A nanobody against molybdopterin-guanine dinucleotide biosynthesis protein A

The surface covered by this nanobody combined an extended strand at the target's N-terminus, a largely hydrophobic patch of helix and loop, and a nearby aspartate. The target was molybdopterin-guanine dinucleotide biosynthesis protein A from Aliiglaciecola. All structures and binding effects described here were computed, not measured.

Target sequence: MTVETLPLVSTLGVILAGGRSSRMGVDKSTLQLSGASFLEQAIKRFSELGISNYVISSNRIDGALTDRLPQIGPLGALDALMHRADRLVGVDSIVVVPIDMPLFPADGIKQLCEYGNEKQTSCYYQNHPMPFFIWLDACFAQILTKQIDAGILSVRALLEKLSAKELKYVNDQQRQNSFFNVNTPEQMQQIQSWLQN

Starting nanobody: QVQLVESGGGLVQPGGSLRLSCAASGFISNIRSEGWYRQAPGKQRELVARFVLAGLKFYADSVKGRFTISGDNAKNTVYLQMNSLKPEDTAVYYCNAITVSRTSGGQRLTYWGQGTQVTVSS

Predicted complex (target, then binder):
């Protein structure tokens, strides 16, 4: 009989890179800020955290995790992942981040992962269902499937069914606009204005 | 500590079946997942089948449709039903358990049984 000490609990990153901005007519994953695409910046934040195991969820990017079911929103990425048991071997938890929050800091992702893994519980920031952390327990797939079958597609409803913990997000001058979404040209201009100041 | 004891190995002809058992004992409350690996002479140990989180089961491509992993919670036992056995299935089969401590810090450990020989030969 042998015992091996493995690394601490393993978190799989999930980058939500799907969808076009209908108001911008482009694939959000290709939008540029400060010399890098939104997708490249999301990957970089995982690298800064030592999260080397991740999937990119998109119906348009070659090699990405693609939805199995049409038009179910962010839950489509989770559904697709639950049909990839090969990607879940050795995984204890997932952290899900959208690409349309280019100002969300790596520290904010780190806090979700540290709290969620330490407490072995799902969690998210108060009033902001994105990004979020899922502690994968035995009933997660059942809860997800039931919710999709019932047509309840919101991430907030899923987090409630999982009894996810709300964390307070401390806004300071460096974190002031962390949750800002980019869905329109005006919003893109707004971010560029903030970075000039 | 967790102890894992495999049984059910043996000699079988091609096309035959065997059922392996893995009984877990000791400090079993922290077991997060269990699985089966195998190692043929001169080869690296490879994953055959395992429970993954959220109720999923993983199977290596080489055994899909022929092998089934299952469990009996009342007996703390995991099984590997092996059907349509082939000579290339010949290996020592190891039970594996991964534990995650429920206390703060979430220490993760892997436990191995001693192995049980499966030989598929005419």

Numbering runs sequentially along each chain and follows no antibody scheme. At the start, the binder's CDR3 and adjoining framework paired with the target's strand through backbone hydrogen bonds to Thr2, Glu4 and Leu6. CDR2 covered the patch around target Met82, Ala85, Leu88 and Val89, while binder Arg32 and Arg108 formed salt bridges with target Asp92. Each round was built on, and compared with, the best design so far, called the working design.

1. We began with p.Thr110Ser in CDR3, where the threonine made a backbone hydrogen bond with target Glu4 and rested against Leu6. The predicted verdict was essentially unchanged binding. Serine kept both contacts, suggesting that threonine's extra methyl group contributed little. The starting sequence remained the working design.

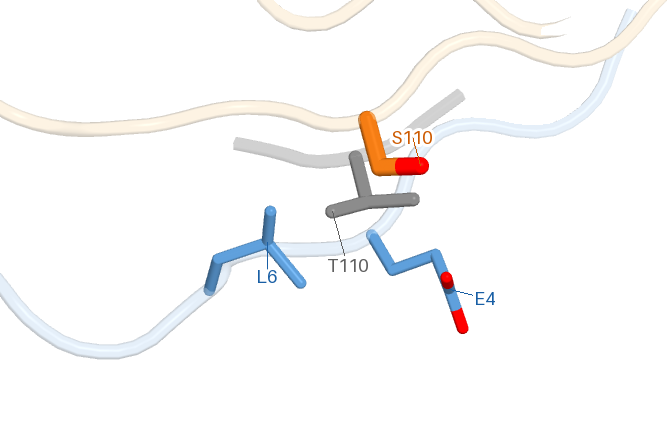
The p.Thr110Ser replacement beside target Glu4 and Leu6, with the old side chain gray, the new one orange and target residues blue. In every panel, a dashed line is a polar contact in that particular model; the description keeps to bonds found in a majority of the models.

2. Next came p.Arg32Thr/p.Ser104Asp. In CDR1, Arg32 formed a salt bridge with target Asp92, hydrogen-bonded to the backbones of Asp92 and Leu136, and lay against Trp135. In CDR3, Ser104 hydrogen-bonded to target Glu118. The computed call was binding far weaker than the working design's, and the pair was dropped. No reliable pose emerged. Threonine lacks arginine's reach and charge, and aspartate might repel Glu118, so either replacement could have been responsible.

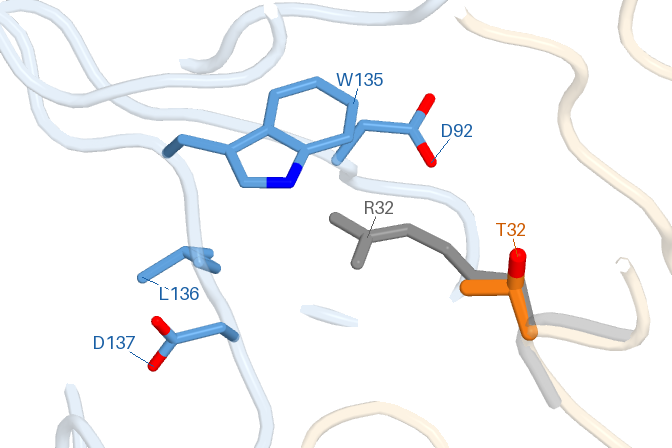
The p.Arg32Thr replacement, laid onto the earlier pose, with target Asp92, Trp135, Leu136 and Asp137.

3. With p.Val52Leu/p.Ser104Pro, we come to CDR2, where Val52 sat against target Leu88 and Val89, and return to the serine that bonded to Glu118. The short version was likely better binding, and this became the working design. Leu52 reached target Ala85 as well, while Pro104 only grazed Glu118. Binder Ala54 gained a backbone hydrogen bond with target Ala141, although Leu56 lost its packing on target Ala85 and Arg108 its packing on Gly90. Fuller hydrophobic coverage or a stiffer CDR3 could explain the gain; the two replacements were not separated.

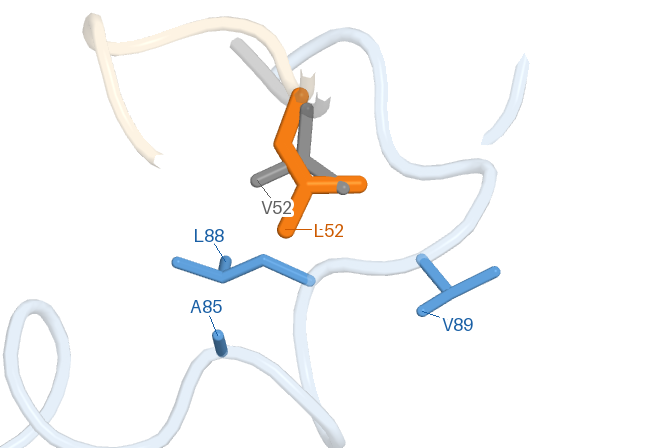
The p.Val52Leu replacement with target Ala85, Leu88 and Val89.

4. The pair p.Ile98Glu/p.Thr110Ser changed two CDR3 residues that touched target Leu6, with Thr110 also bonding to Glu4. Predicted affinity worsened sharply, and neither was kept. Both new residues preserved those contacts, and binder Gln107 and Trp112 gained contacts along the strand, but Ala54 lost its hold on target Asp137, Phe140 and Ala141. Since Ser110 had been tolerated in the starting design, suspicion fell on glutamate, whose charge would be costly to bury against a leucine.

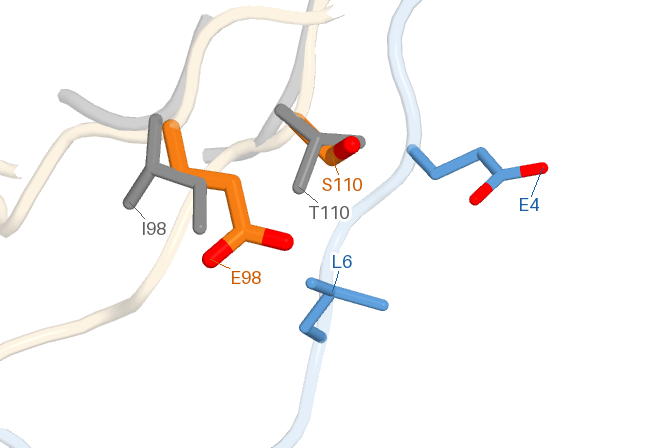
The p.Ile98Glu/p.Thr110Ser replacements with target Glu4 and Leu6.

5. At the site of p.Gly106Pro, in CDR3, the glycine only brushed target Gln120. With proline introduced, binding was expected to weaken, so glycine stayed. The proline made only marginal contact with target Leu8. Such light contacts explained little, but proline's ring may have prevented a backbone shape that glycine allowed.

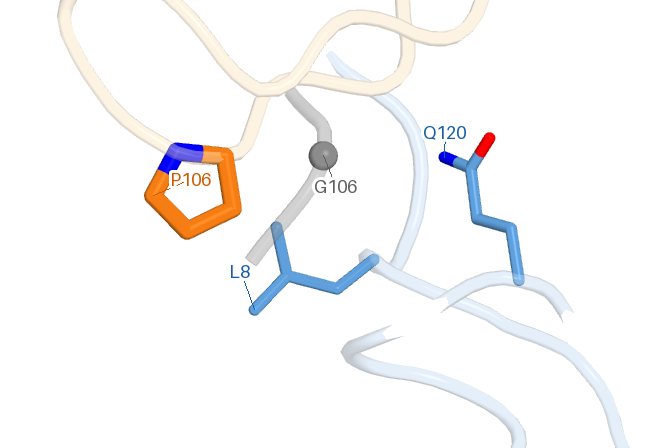
The p.Gly106Pro replacement with target Leu8 and Gln120.

6. Also in CDR3 was p.Val100Ile/p.Arg108Lys. Val100 scarcely reached target Gln120, whereas Arg108 made a backbone hydrogen bond with Leu6, lay against Leu6, Leu8 and Asp92, and formed a salt bridge with Asp92. Modelled binding went down a long way, and the pair was set aside. Ile100 just grazed Asp92. Lysine kept the backbone bond and salt bridge, and even bonded to the backbone of target Gly90. The contacts therefore did not explain the loss, and neither replacement could be singled out.

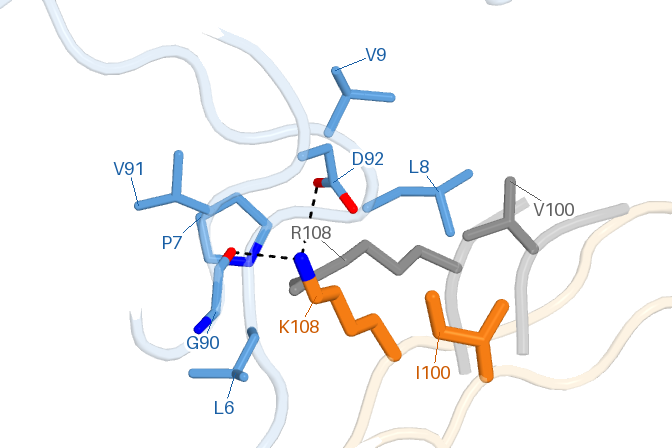
The p.Val100Ile/p.Arg108Lys replacements with target Leu6 through Val9 and Gly90 through Asp92.

7. The replacement p.Gly105Ala added a methyl group to a CDR3 glycine in faint contact with target Leu8 and Glu118. The verdict was reduced predicted binding, and glycine was retained. Alanine only skimmed Leu8. As at position 106, the loop may have needed glycine's backbone freedom.

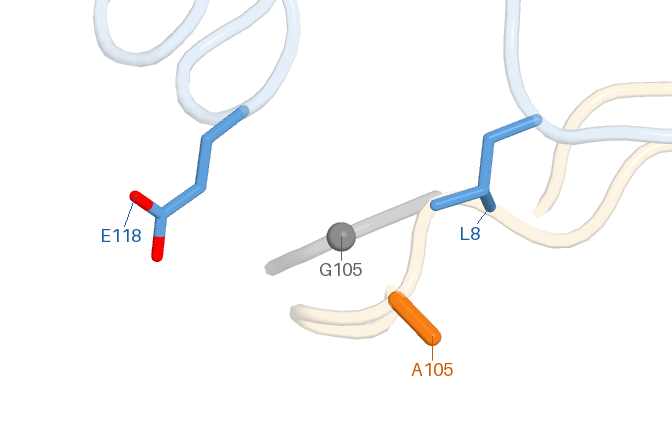
The p.Gly105Ala replacement with target Leu8 and Glu118.

8. In p.Leu56Glu/p.Gly106Thr, the CDR2 leucine had rested on target Met82, and the CDR3 glycine had brushed Gln120. Binding was computed to be much weaker than the working design's, which stayed as it was. The variant had no dependable pose. A charge against the hydrophobic patch and a branched residue in the glycine-rich turn were both plausible causes.

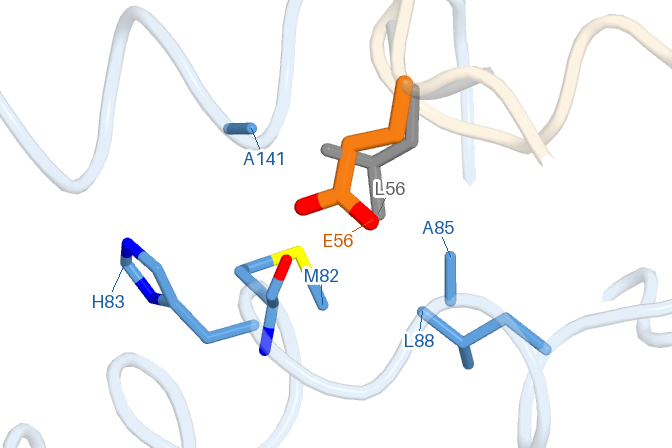
The p.Leu56Glu replacement, laid onto the earlier pose, with target Met82, His83, Ala85, Leu88 and Ala141.

9. The replacement p.Pro104Lys concerned the CDR3 proline that lightly touched target Glu118. In short, binding was likely worse, and proline stayed. Lysine might have paired with that glutamate, but it made no lasting target contact, although binder Trp112 gained packing on target Thr2. This position may have mattered more for loop shape than for charge pairing.

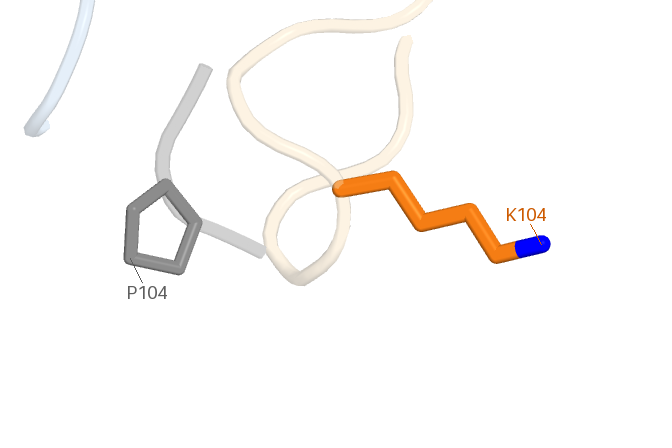
The p.Pro104Lys replacement, with the old binder laid onto the new pose and no target residue close enough to draw.

10. With p.Arg108Ile, we return to the arginine that lay along target Leu6 and Leu8 and paired with Asp92. Expected affinity fell steeply, and the replacement was discarded. No trustworthy pose was found. Isoleucine offers hydrophobic surface but cannot make a salt bridge, which suggested that packing alone was insufficient here.

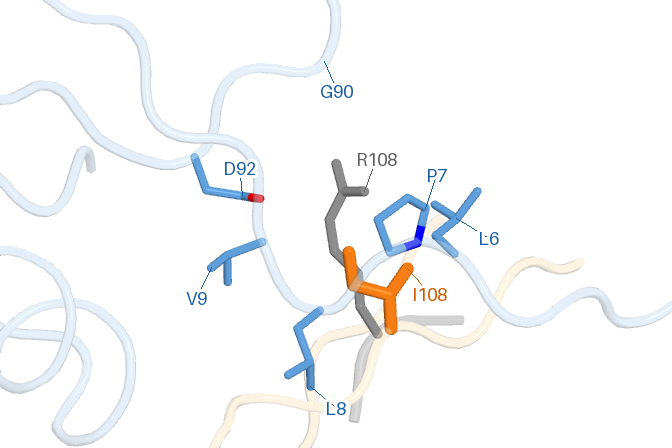
The p.Arg108Ile replacement, laid onto the earlier pose, with target Leu6 through Val9, Gly90 and Asp92.

11. For p.Ser101Asn, the original CDR3 serine hydrogen-bonded through its backbone to target Gln120. Introducing asparagine was predicted to weaken binding, so serine remained. The hydrogen bond survived, leaving the contacts with no explanation to offer. Perhaps the larger side chain suited the loop less well.

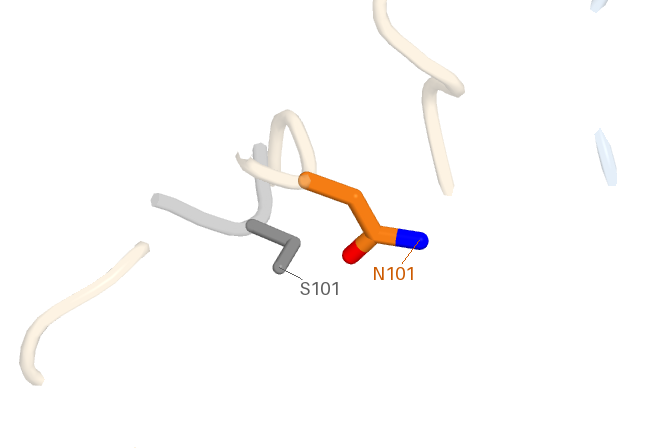
The p.Ser101Asn replacement, with no target residue close enough to draw.

12. The replacement p.Arg108Thr put a small polar residue where arginine had spanned target Leu6, Leu8 and Asp92. Computed binding dropped heavily, and arginine was kept. The pose was too uncertain to read. A hydroxyl can donate a hydrogen bond, but on so short a side chain it probably could not substitute for the salt bridge.

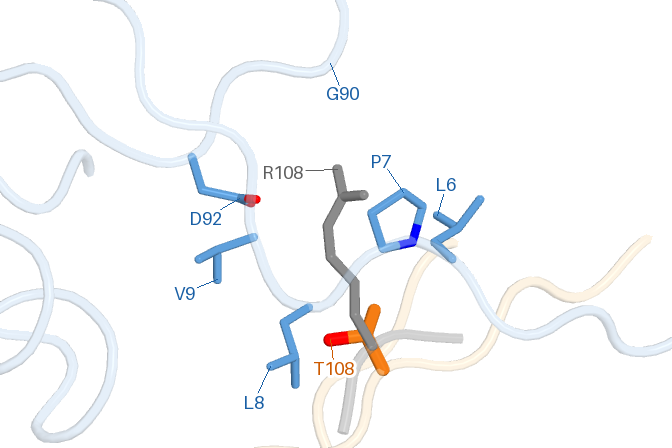
The p.Arg108Thr replacement, laid onto the earlier pose, with target Leu6 through Val9, Gly90 and Asp92.

13. In p.Arg108Gly, the side chain that met target Leu6, Leu8 and Asp92 was removed altogether. The modelled verdict was greatly reduced binding, and the working design stood. Again no convincing pose formed. Glycine could in principle still make the backbone bond to Leu6, so that bond alone seemed unable to anchor the loop.

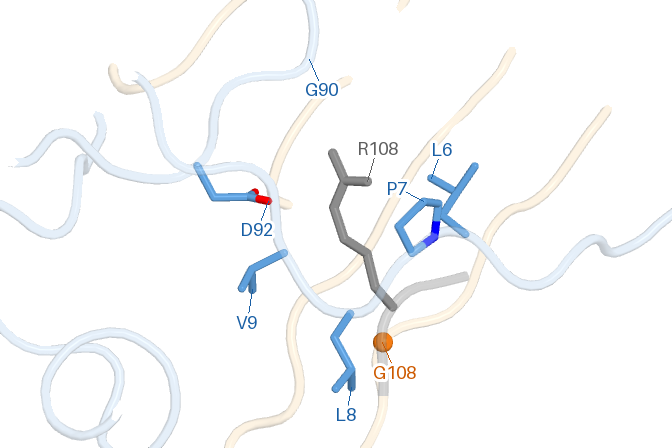
The p.Arg108Gly replacement, laid onto the earlier pose, with target Leu6 through Val9, Gly90 and Asp92.

14. Back in CDR2, p.Leu53Phe replaced a leucine that rested against target Asp92 and Leu136. Predicted binding came out about level with the working design's, so leucine stayed. The ring touched target Met82, Leu88, Leu136 and Asp137. Next door, binder Ala54 gained packing on target Ala138 but lost Phe140 and its backbone bonds with Asp137 and Ala141. The wider packing may simply have been offset by those losses.

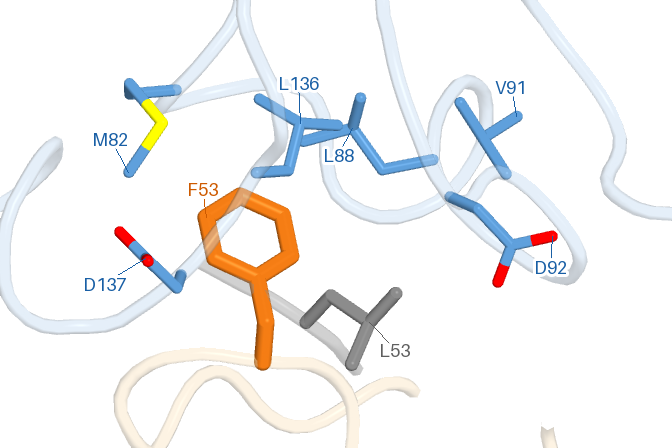
The p.Leu53Phe replacement with target Met82, Leu88, Val91, Asp92, Leu136 and Asp137.

15. The replacement p.Leu53Pro changed that same leucine beside target Asp92 and Leu136. Here the short answer was likely better binding, and proline entered the working design. It kept the contact with Leu136 and made a backbone hydrogen bond with target Ala138. Binder Ala54 now packed on Leu136 too, giving up Asp137 and Phe140 but keeping its bond to Ala141. Proline may have held CDR2 in a shape suited to the target's backbone, which apparently counted for more than bulk.

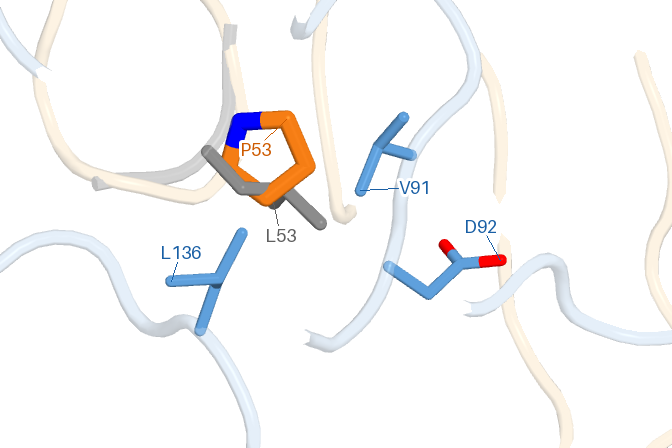
The p.Leu53Pro replacement with target Val91, Asp92 and Leu136.

16. The CDR2 pair p.Leu56Ile/p.Phe58Leu changed a leucine touching target Met82 and Ala141 and a phenylalanine covering Ala85, Asp86 and Val89. Computed affinity worsened, and the pair was not adopted. Ile56 contacted Met82, Ala85 and Leu88, but Leu58 reached only Ala85. Binder Leu47 and Leu52 also lost Val89, and Arg108 lost its bond to Gly90, while Ala54 gained Met82 and Arg108 gained Leu8. Uncovering target Val89 was a plausible cause, though this round alone could not divide the blame.

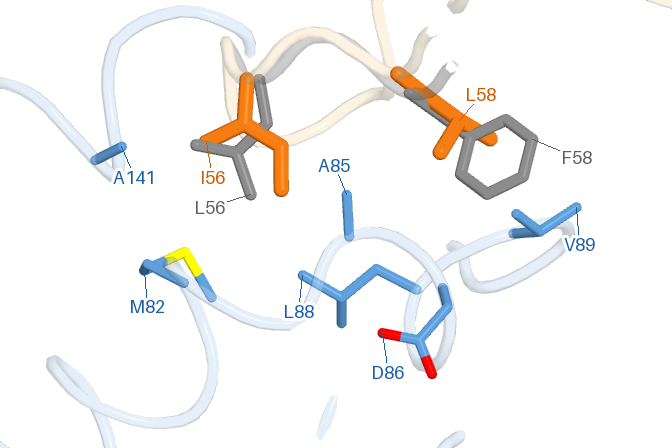
The p.Leu56Ile/p.Phe58Leu replacements with target Met82, Ala85, Asp86, Leu88, Val89 and Ala141.

17. Before p.Arg108Val, the arginine lay against target Leu6 and Val9, bonded to the backbones of Leu6 and Gly90, and paired with Asp92. With valine in its place, binding was expected to weaken severely, so arginine stayed. No reliable pose was obtained. Like isoleucine, threonine and glycine, valine probably lacked the length and charge to link the strand to Asp92.

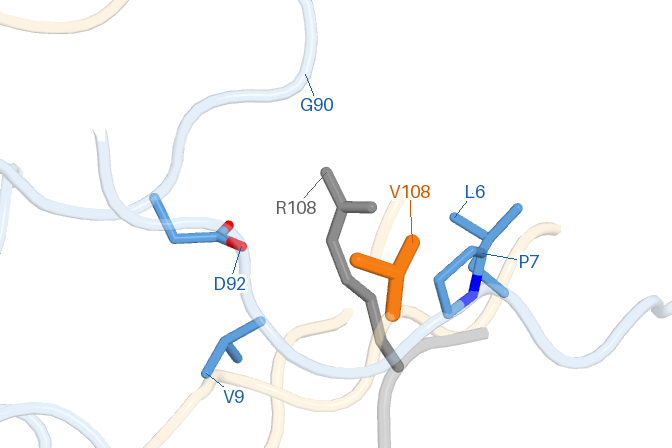
The p.Arg108Val replacement, laid onto the earlier pose, with target Leu6, Pro7, Val9, Gly90 and Asp92.

18. The single replacement p.Leu56Ile revisited the leucine against target Met82 and Ala141. Predicted binding went up, and isoleucine joined the working design. It packed on Met82 and Ala85, while binder Pro53 gained a backbone bond with target Asp137 and Ala54 gained packing on Met82. Branching nearer the backbone may have seated CDR2 more snugly on the helix. This also pointed to p.Phe58Leu as the harmful replacement in round 16.

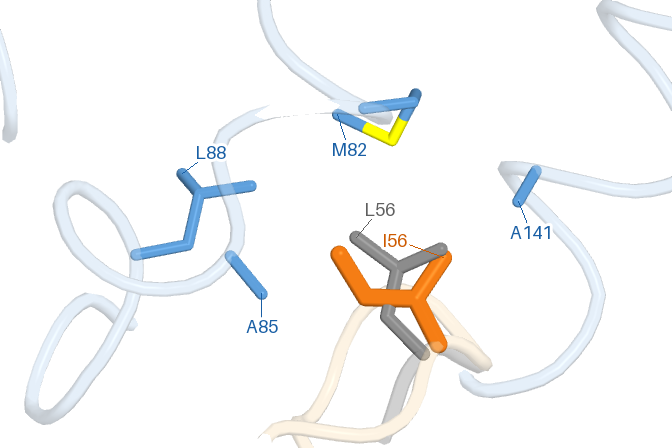
The p.Leu56Ile replacement with target Met82, Ala85, Leu88 and Ala141.

The best design overall carried p.Val52Leu/p.Leu53Pro/p.Leu56Ile/p.Ser104Pro. It was predicted to bind far better than the starting nanobody, and its interface was modelled with confidence.

Final nanobody: QVQLVESGGGLVQPGGSLRLSCAASGFISNIRSEGWYRQAPGKQRELVARFLPAGIKFYADSVKGRFTISGDNAKNTVYLQMNSLKPEDTAVYYCNAITVSRTPGGQRLTYWGQGTQVTVSS

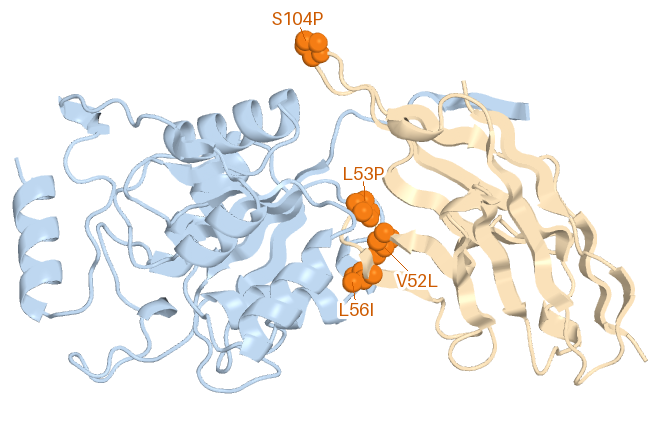
The whole final complex, with the target pale blue, the binder pale orange and the side chains that differ from the start as orange spheres.

So what did this target want? The predictions favored a binder that paired its backbone with the N-terminal strand, through Arg108, Thr110 and Trp112, and kept hydrophobic Ile98 against target Leu6. Position 110 accepted threonine or serine. At target Asp92, they favored long, positive side chains. The evidence was strongest for binder Arg108, where every uncharged replacement lost the pose. Arg32 made a similar salt bridge, though its replacement, like lysine at 108, was tested only in a pair.

On the patch from target Met82 to Val89, the predictions favored close hydrophobic coverage by binder Leu52, Ile56 and aromatic Phe58, with Pro53 and Ala54 bonding to the target backbone at Asp137, Ala138 and Ala141. In CDR3, they favored small Ser101, proline over lysine at 104, and glycines at 105 and 106, even though those last three positions hardly touched the target. The changes they suggested avoiding were acidic residues against hydrophobic surfaces, a smaller side chain at 58, added side chains in the glycine turn and, most clearly, the loss of Arg108.